A phenylalanine on a strand near the end of the chain was the landmark of this site, its aromatic ring sharing the surface with a tryptophan and a pair of neighboring arginines. The target was a cyanovirin-N domain-containing protein from Aspergillus, possibly just one domain of it, and the binder was a 64-residue minibinder.

Target sequence: MKLHFALSLFTLAPIVWAADYLSTCSDCRLASSDPPNLSCACQTLDGSDRTTTINLNTCIINAGGILRQQRRGNFAGSCDSISYSANGDLKALCRNGVKDDSDNWITINLNDVLSNFDGNLGC

Starting binder: NNYYYSLSPKKQIQYLAALTFKMILKEERKEAKERGEEPLDEDVPDITDEESDEYKAITAALAA

Backbone model:
Amino acid sequence: MKLHFALSLFTLAPIVWAADYLSTCSDCRLASSDPPNLSCACQTLDGSDRTTTINLNTCIINAGGILRQQRRGNFAGSCDSISYSANGDLKALCRNGVKDDSDNWITINLNDVLSNFDGNLGC
Amino acid sequence: NNYYYSLSPKKQIQYLAALTFKMILKEERKEAKERGEEPLDEDVPDITDEESDEYKAITAALAA
């Protein structure tokens, strides 16, 4: 039983990683808002920089007026007025599901969402 | 000789994370094709040698 535990811990370690793209990416900007493309210069494992672009719809869902990390969440389908700040904050005006036209401003920090995978932004 | 084992421990973890992400994207693409849907247009990390022992070991563990 403990023998299997040790082997499993070794093989499971790669599936737990922190997002934290800001530690290895710079010059980030919202290259477009529809679709919401974020572009950064990110370090590769070899130490060079690579320009990488990610469609944030692949990473974020609007769940009733709350932005969360979720692959293929398509948050921009129910949000507009999307903006990005250098500290990683993504701000949007999102439908909240209370009434047909109800919305609210939401901020999510992308440093909790995006990772740098060898010079490629991902989630 | 092996690229993975030449990396520092911190970079080994980063390599494995990137490989895991690549495998997740490959699986999502396979599932989308099975549903008759277009796969998402995402960048796939270009860090792997599919014939390497590391790649084979990691993909076998993820398939389990």

Every structure and outcome here reflects how a prediction model saw the interface, and none was measured in a lab. Each mutant was built on the template, the leading design at that moment, and compared with it. At the outset, the binder's first helix lay against the target's Trp17, Leu45 and Phe117 and reached to Arg71, while the loop after it ran past Arg72, Thr58 and Arg50.

The first mutant combined Ala17Trp and Phe21Val in that helix. The binder's Ala17 had rested against the target's Trp17 and Phe117, and its Phe21 against Phe117, Gly122 and Cys123. Introduced into the template, the pair produced a large loss in predicted binding. The complex could not be modelled with confidence, so there were no new contacts to read. Crowding at one position or a gap at the other could have been responsible.

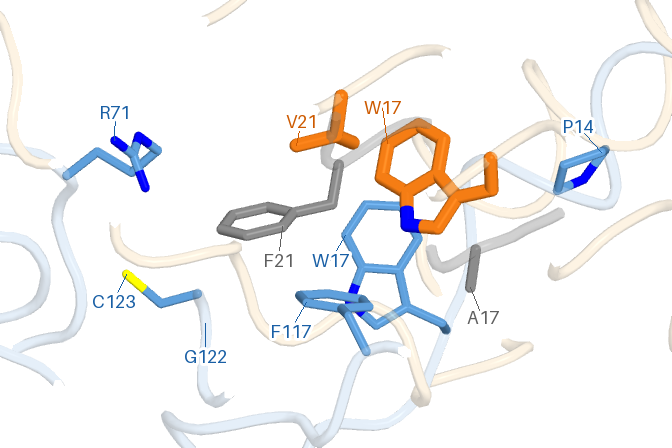
Ala17Trp and Phe21Val overlaid on the earlier pose near the target's Trp17, Phe117 and Gly122, with old side chains gray, new ones orange and target residues blue. In every panel, a dashed line is a polar contact in that particular model; the text goes by what most predictions agree on, which may be fewer bonds.

Next came Ala17Val alone, replacing the methyl group that met the target's Trp17 and Phe117. The computed outcome was a steep decline, again without a reliable pose. Valine is only modestly larger than alanine, but it branches close to the backbone and suits helices less well. The space beside those rings may have been too tight for it.

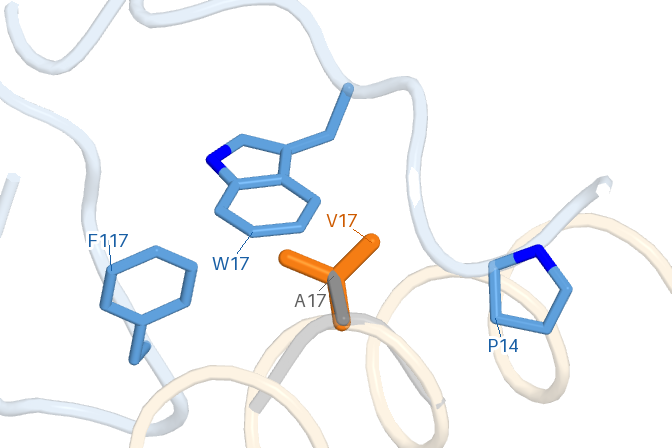
Ala17Val overlaid on the earlier pose, with the target's Pro14, Trp17 and Phe117.

Phe21Leu exchanged the ring lying against the target's Phe117, Gly122 and Cys123 for a branched aliphatic group. If this mutation were made, the model suggested, binding would be badly compromised. No dependable placement emerged. Hydrophobicity alone was apparently not enough, perhaps because a flat ring can lie over a glycine's exposed backbone in a way leucine cannot.

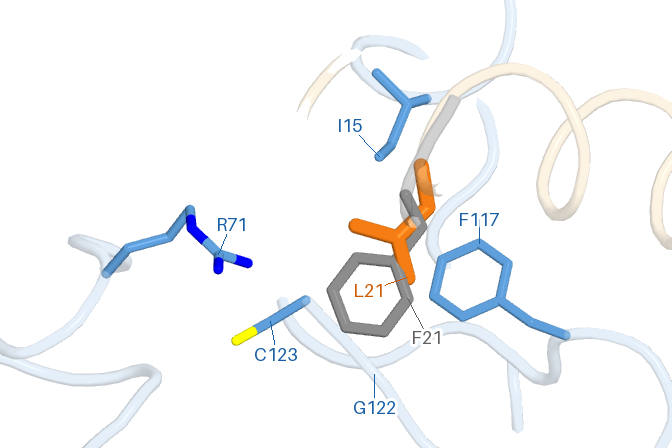
Phe21Leu among the target's Arg71, Phe117, Gly122 and Cys123.

In the binder's loop, Asp43Ser removed a carboxylate that formed a salt bridge with the target's Arg50. It produced essentially no net change in predicted binding, and the template was kept. Ser43 hydrogen-bonded to Arg50 and Asn120 and nestled against the latter, while a shift in pose cost the binder's Tyr3 its hydrogen bond to the target's Asp46. The salt bridge seemed replaceable.

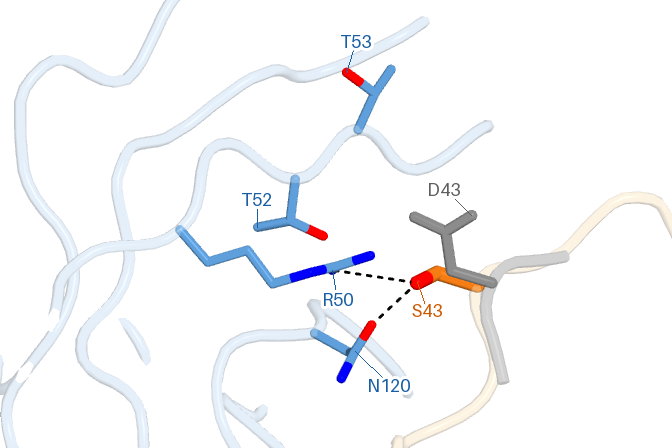
Asp43Ser with the target's Arg50, Thr53 and Asn120.

Phe21Arg put a long, charged side chain in place of the ring that met the target's Phe117, Gly122 and Cys123. The modelled outcome was a decline, and the binder's position was uncertain. A charge would be expected to suit this nonpolar patch poorly, though nothing in the contacts explained why arginine cost less than leucine had.

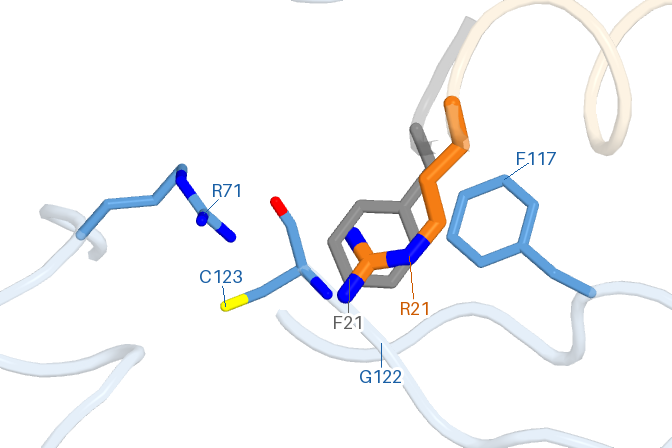
Phe21Arg near the target's Arg71, Phe117, Gly122 and Cys123.

Ala18Ser and Asp46Ser were tried together. The binder's Ala18 had leaned on the target's Phe117, and its loop residue Asp46 had only grazed Asn120. With both in place, binding would probably be about the same, so neither was retained. Ser18 kept the Phe117 contact and added a hydrogen bond to the backbone of the target's Asp118, while Ser46 skimmed Asp118 and Asn120. As the pose moved, the binder's Thr48 also bonded to Asp118, and its Asp43 parted from Arg50. The gains and losses may simply have balanced.

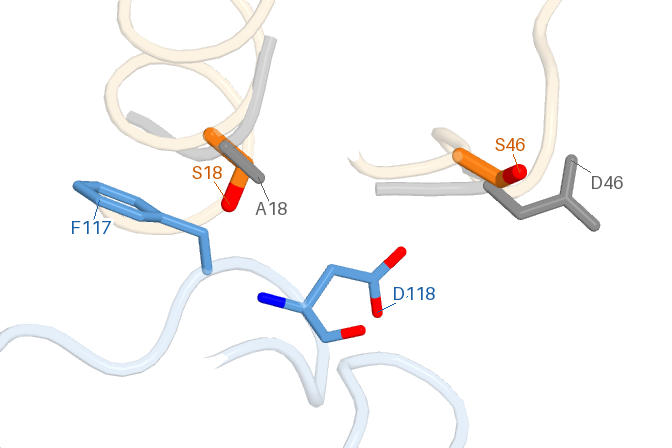
Ala18Ser and Asp46Ser with the target's Phe117 and Asp118.

Val44Ala trimmed a binder loop residue that had just brushed the target's Asn120. It produced a gain in predicted binding, and this mutant became the template. Ala44 itself made no lasting contact with the target. Instead the pose shifted, the binder's Glu28 came to rest against Arg72 rather than Arg71, and the Asp43 bridge to Arg50 disappeared. The benefit was presumably indirect, perhaps from a loop that settled more easily.

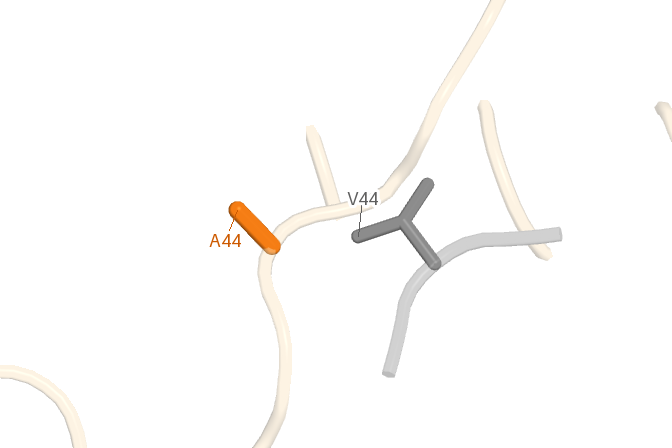
Val44Ala, with the old binder overlaid on the new pose and no target residue near enough to draw.

Ala17Met was then made at a helix position that now only lightly touched the target's Val16 and Phe117. The outcome was a sharp fall in predicted binding, with no trustworthy pose. Methionine is flexible, unbranched and comfortable in helices, so size looked like the problem it shared with valine.

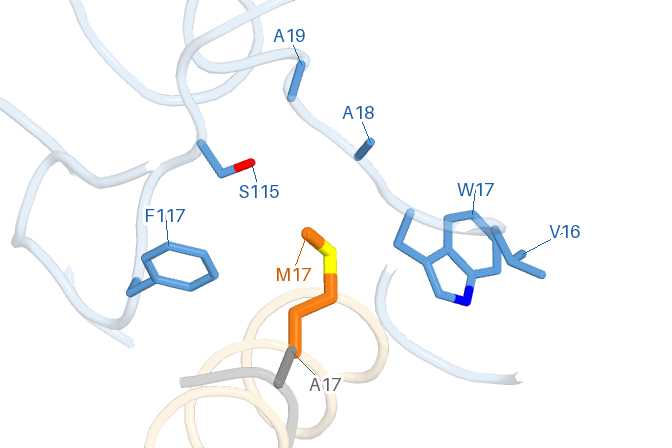
Ala17Met beside the target's Val16, Trp17 and Phe117.

Another mutant paired Ala17Phe with Glu38Asp. The binder's Ala17 had glancing contact with the target's Val16 and Phe117, as did its loop residue Glu38 with Arg72. Were both changed, binding would be expected to suffer greatly. The model could not settle on a complex. The effect of Glu38Asp could not be separated out, but the result fitted the pattern of every enlargement at position 17.

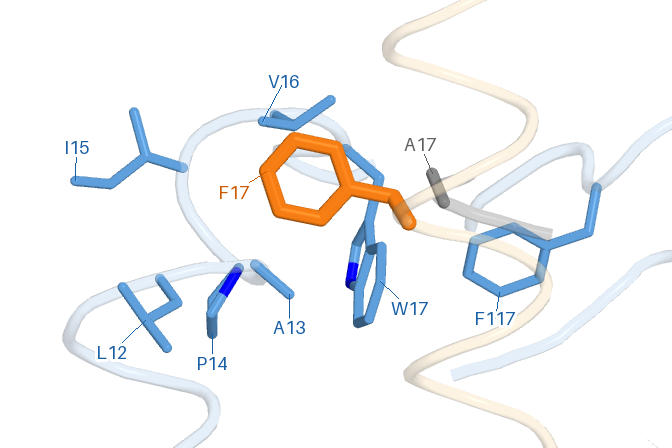
Ala17Phe overlaid on the earlier pose, with the target's Val16, Trp17 and Phe117.

Leu40Ala arrived together with Ser52Met. In the binder's loop, Leu40 had sat against the target's Thr58 and Arg72, whereas Ser52, in the second helix, had no persistent contact. The pair produced a large gain in predicted binding, and both were carried into the new template.

In the shifted pose, the backbone of Ala40 hydrogen-bonded to the target's Asn55, and the binder's Asp41 bonded to the backbone of that same residue. The binder's Pro45 settled on Asn120, and Glu28 gained a salt bridge to Arg72. In exchange, Phe21 left Cys123, and Glu42 lost Thr58 and its bridge to Arg71. A smaller residue at 40 may have let the loop approach the Asn55 strand. Met52 stayed clear of the target, but neither mutation was tested alone, so the credit could not be divided.

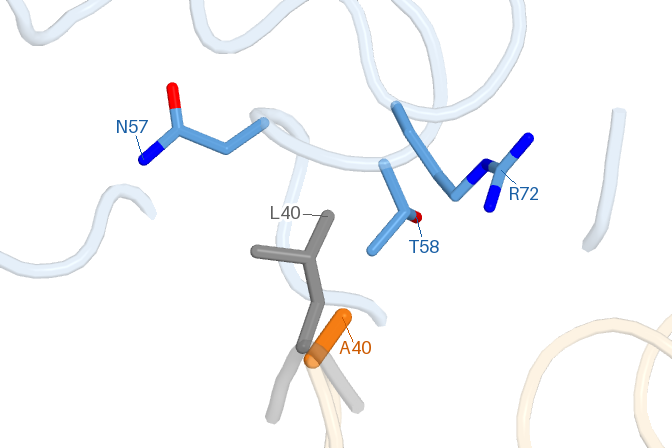
Leu40Ala with the target's Asn57, Thr58 and Arg72.

Lys11Phe and Ala40Tyr each replaced a hydrogen-bonding residue: the binder's Lys11, in the first helix, had bonded to the backbone of the target's Leu45, and Ala40 through its own backbone to Asn55. The computed outcome was a severe decline. Phe11 found no stable partner, and Tyr40 lay against the target's Asn57, Thr58 and Arg72. The binder shifted and picked up contacts with Ser8, Thr53 and Asn120, but Asp41 lost Asn55 and Pro45 lost Asn120. Either the missing lysine bond or a displaced loop could have done the damage.

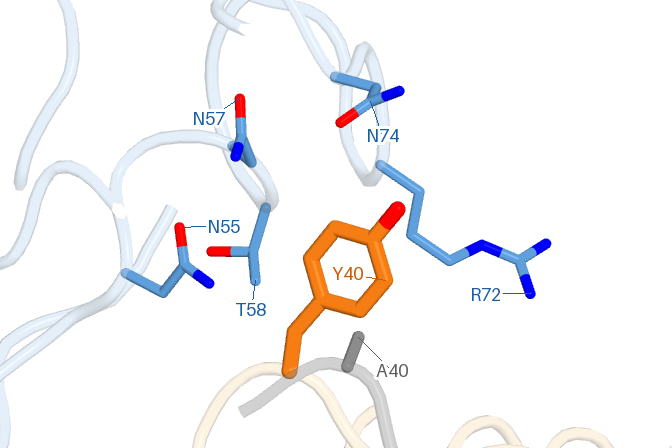
Ala40Tyr with the target's Asn55, Asn57, Thr58 and Arg72.

Glu28Thr removed the acid in the first helix that bridged the target's Arg71 and Arg72 and lay alongside the latter. If it were made, binding would probably be much weaker. Thr28 hydrogen-bonded to Arg71 and still touched Arg72, and the binder's Glu42 regained its bridge to Arg71. However, the pose moved, and Ala40 and Asp41 lost their bonds to Asn55. A short, neutral side chain seemed a poor substitute for a carboxylate between two positive charges.

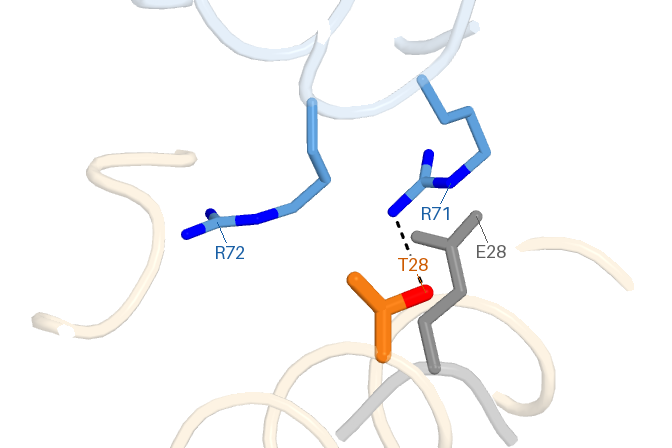
Glu28Thr with the target's Arg71 and Arg72.

Ala40Thr enlarged the loop residue whose backbone bonded to the target's Asn55. On the template, it produced a loss in predicted binding. Thr40 bonded to Arg72 instead, and the binder's Asp41 gained contact with Thr58. The binder's Arg35 no longer sat near the like-charged Arg72, but this evidently did not compensate. As a single mutation, it supported the idea that position 40 did best when small enough to bring its backbone to Asn55.

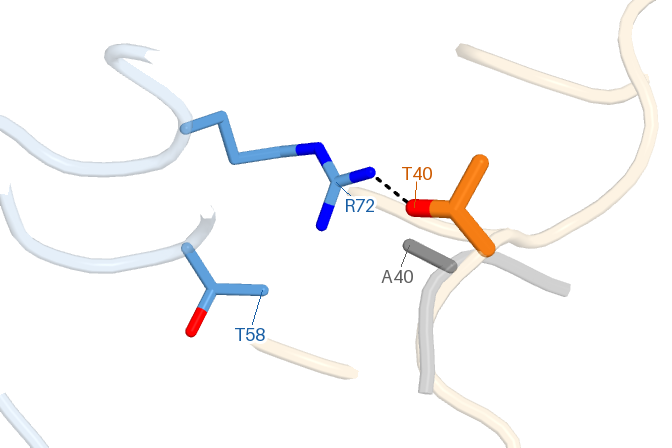
Ala40Thr beside the target's Thr58 and Arg72.

Glu28Pro was another change to the glutamate paired with the target's Arg71 and Arg72. The modelled outcome was a large decline, and no convincing pose was found. Proline removed the charge and, lacking a backbone amide hydrogen, may also have disrupted the helix.

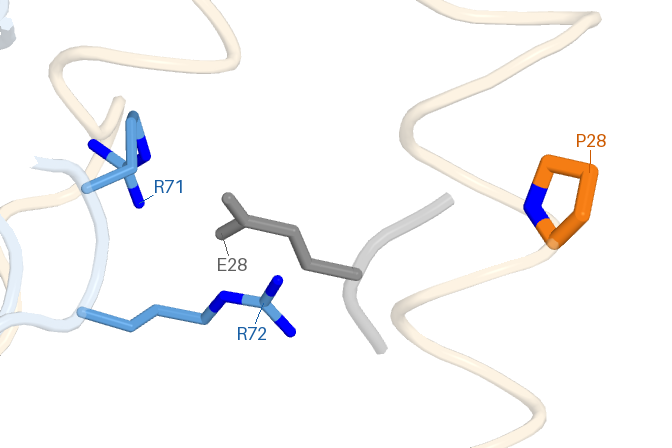
Glu28Pro overlaid on the earlier pose, with the target's Arg71 and Arg72.

Glu28Phe was combined with Asp43Gly, replacing both the partner of the target's Arg71 and Arg72 and a loop residue that had only skirted Thr53. Together they would be expected to compromise binding heavily. Phe28 lay against both arginines, and the backbone of Gly43 bonded to the target's Thr52. The earlier contacts of Ala40 and Asp41 with Asn55 gave way to a bond between the backbones of Asp41 and Asn55. Aromatic rings can interact well with arginine, but the result fitted a preference for an acid here, although a more flexible loop may have contributed.

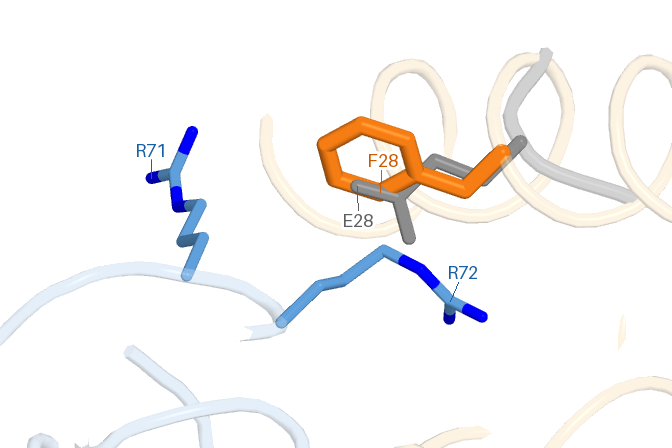
Glu28Phe against the target's Arg71 and Arg72.

Phe21Met came with Tyr55Phe. The binder's Phe21 had covered the target's Phe117 and Gly122, while its Tyr55, in the second helix, had no regular partner on the target. The pair produced a large loss in predicted binding. Met21 touched the target's Trp17 and Phe117 but not Gly122, and Phe55 remained out of contact. The pose shifted, and the loop's bonds to the target's Asn55 were lost. This agreed with the other replacements of the Phe21 ring, though Tyr55Phe could not be ruled out.

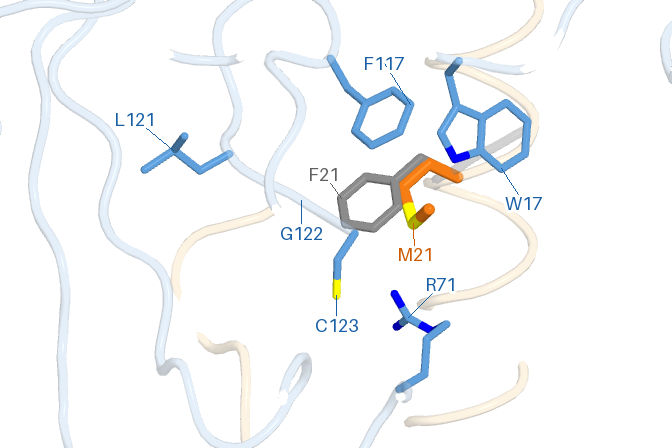
Phe21Met with the target's Trp17, Phe117 and Gly122.

Asp41Ile swapped in a hydrophobic group for the loop aspartate that lay against the target's Asn55 and bonded to its backbone. The computed outcome was a steep decline. Ile41 kept only a backbone-to-backbone bond with Asn55. In the altered pose, Ala40 lost its bond there and Glu28 lost Arg72, despite fresh contacts between the binder and the target's Leu45, Ile54 and Arg71. Isoleucine's side chain cannot accept a hydrogen bond, which likely loosened the loop's hold.

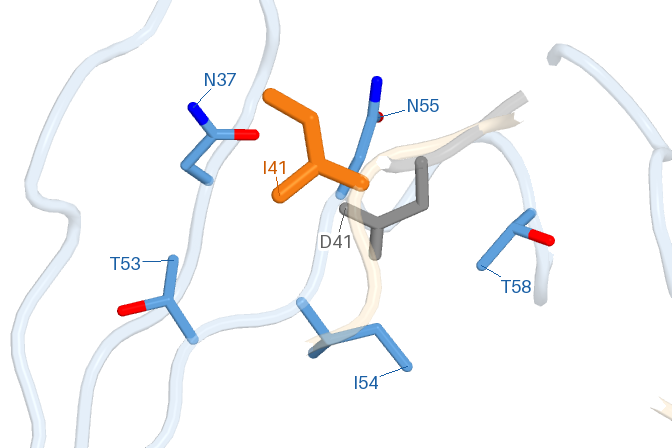
Asp41Ile near the target's Ile54, Asn55 and Thr58.

The best design overall carried Leu40Ala, Val44Ala and Ser52Met. It was predicted to bind far better than the starting binder, with a confidently modelled interface.

Final binder: NNYYYSLSPKKQIQYLAALTFKMILKEERKEAKERGEEPADEDAPDITDEEMDEYKAITAALAA

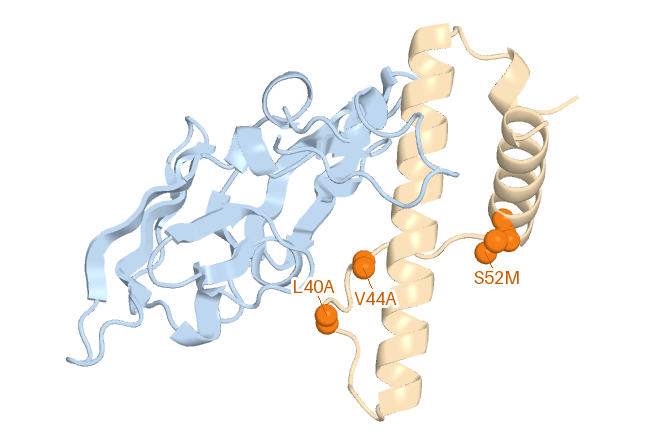
The final complex, with the target pale blue, the binder pale orange and the side chains that differ from the start as orange spheres.

For this target, the predictions favored a helix set closely against Phe117, with a phenylalanine at binder position 21 covering Phe117 and Gly122 and an alanine at 17. Every larger residue at 17 and every non-aromatic replacement at 21 fared worse, whereas serine at 18 appeared tolerable. The target's Arg71 and Arg72 were best met by a glutamate at 28, rather than a neutral or helix-breaking residue. The binder's Lys11, Gln14 and Tyr15 met the target's Leu45 at the start, and still did at the end, though none was tested alone.

In the loop, the predictions favored alanine at 40 and a hydrogen-bond-accepting aspartate at 41, both engaging the target's Asn55, with a small residue at 44 and Pro45 resting on Asn120. The salt bridge to Arg50 appeared dispensable. The changes to avoid were added bulk at 17 or 40, loss of the ring at 21 or the charge at 28, and trading the loop's hydrogen bonds to Asn55 for contacts elsewhere.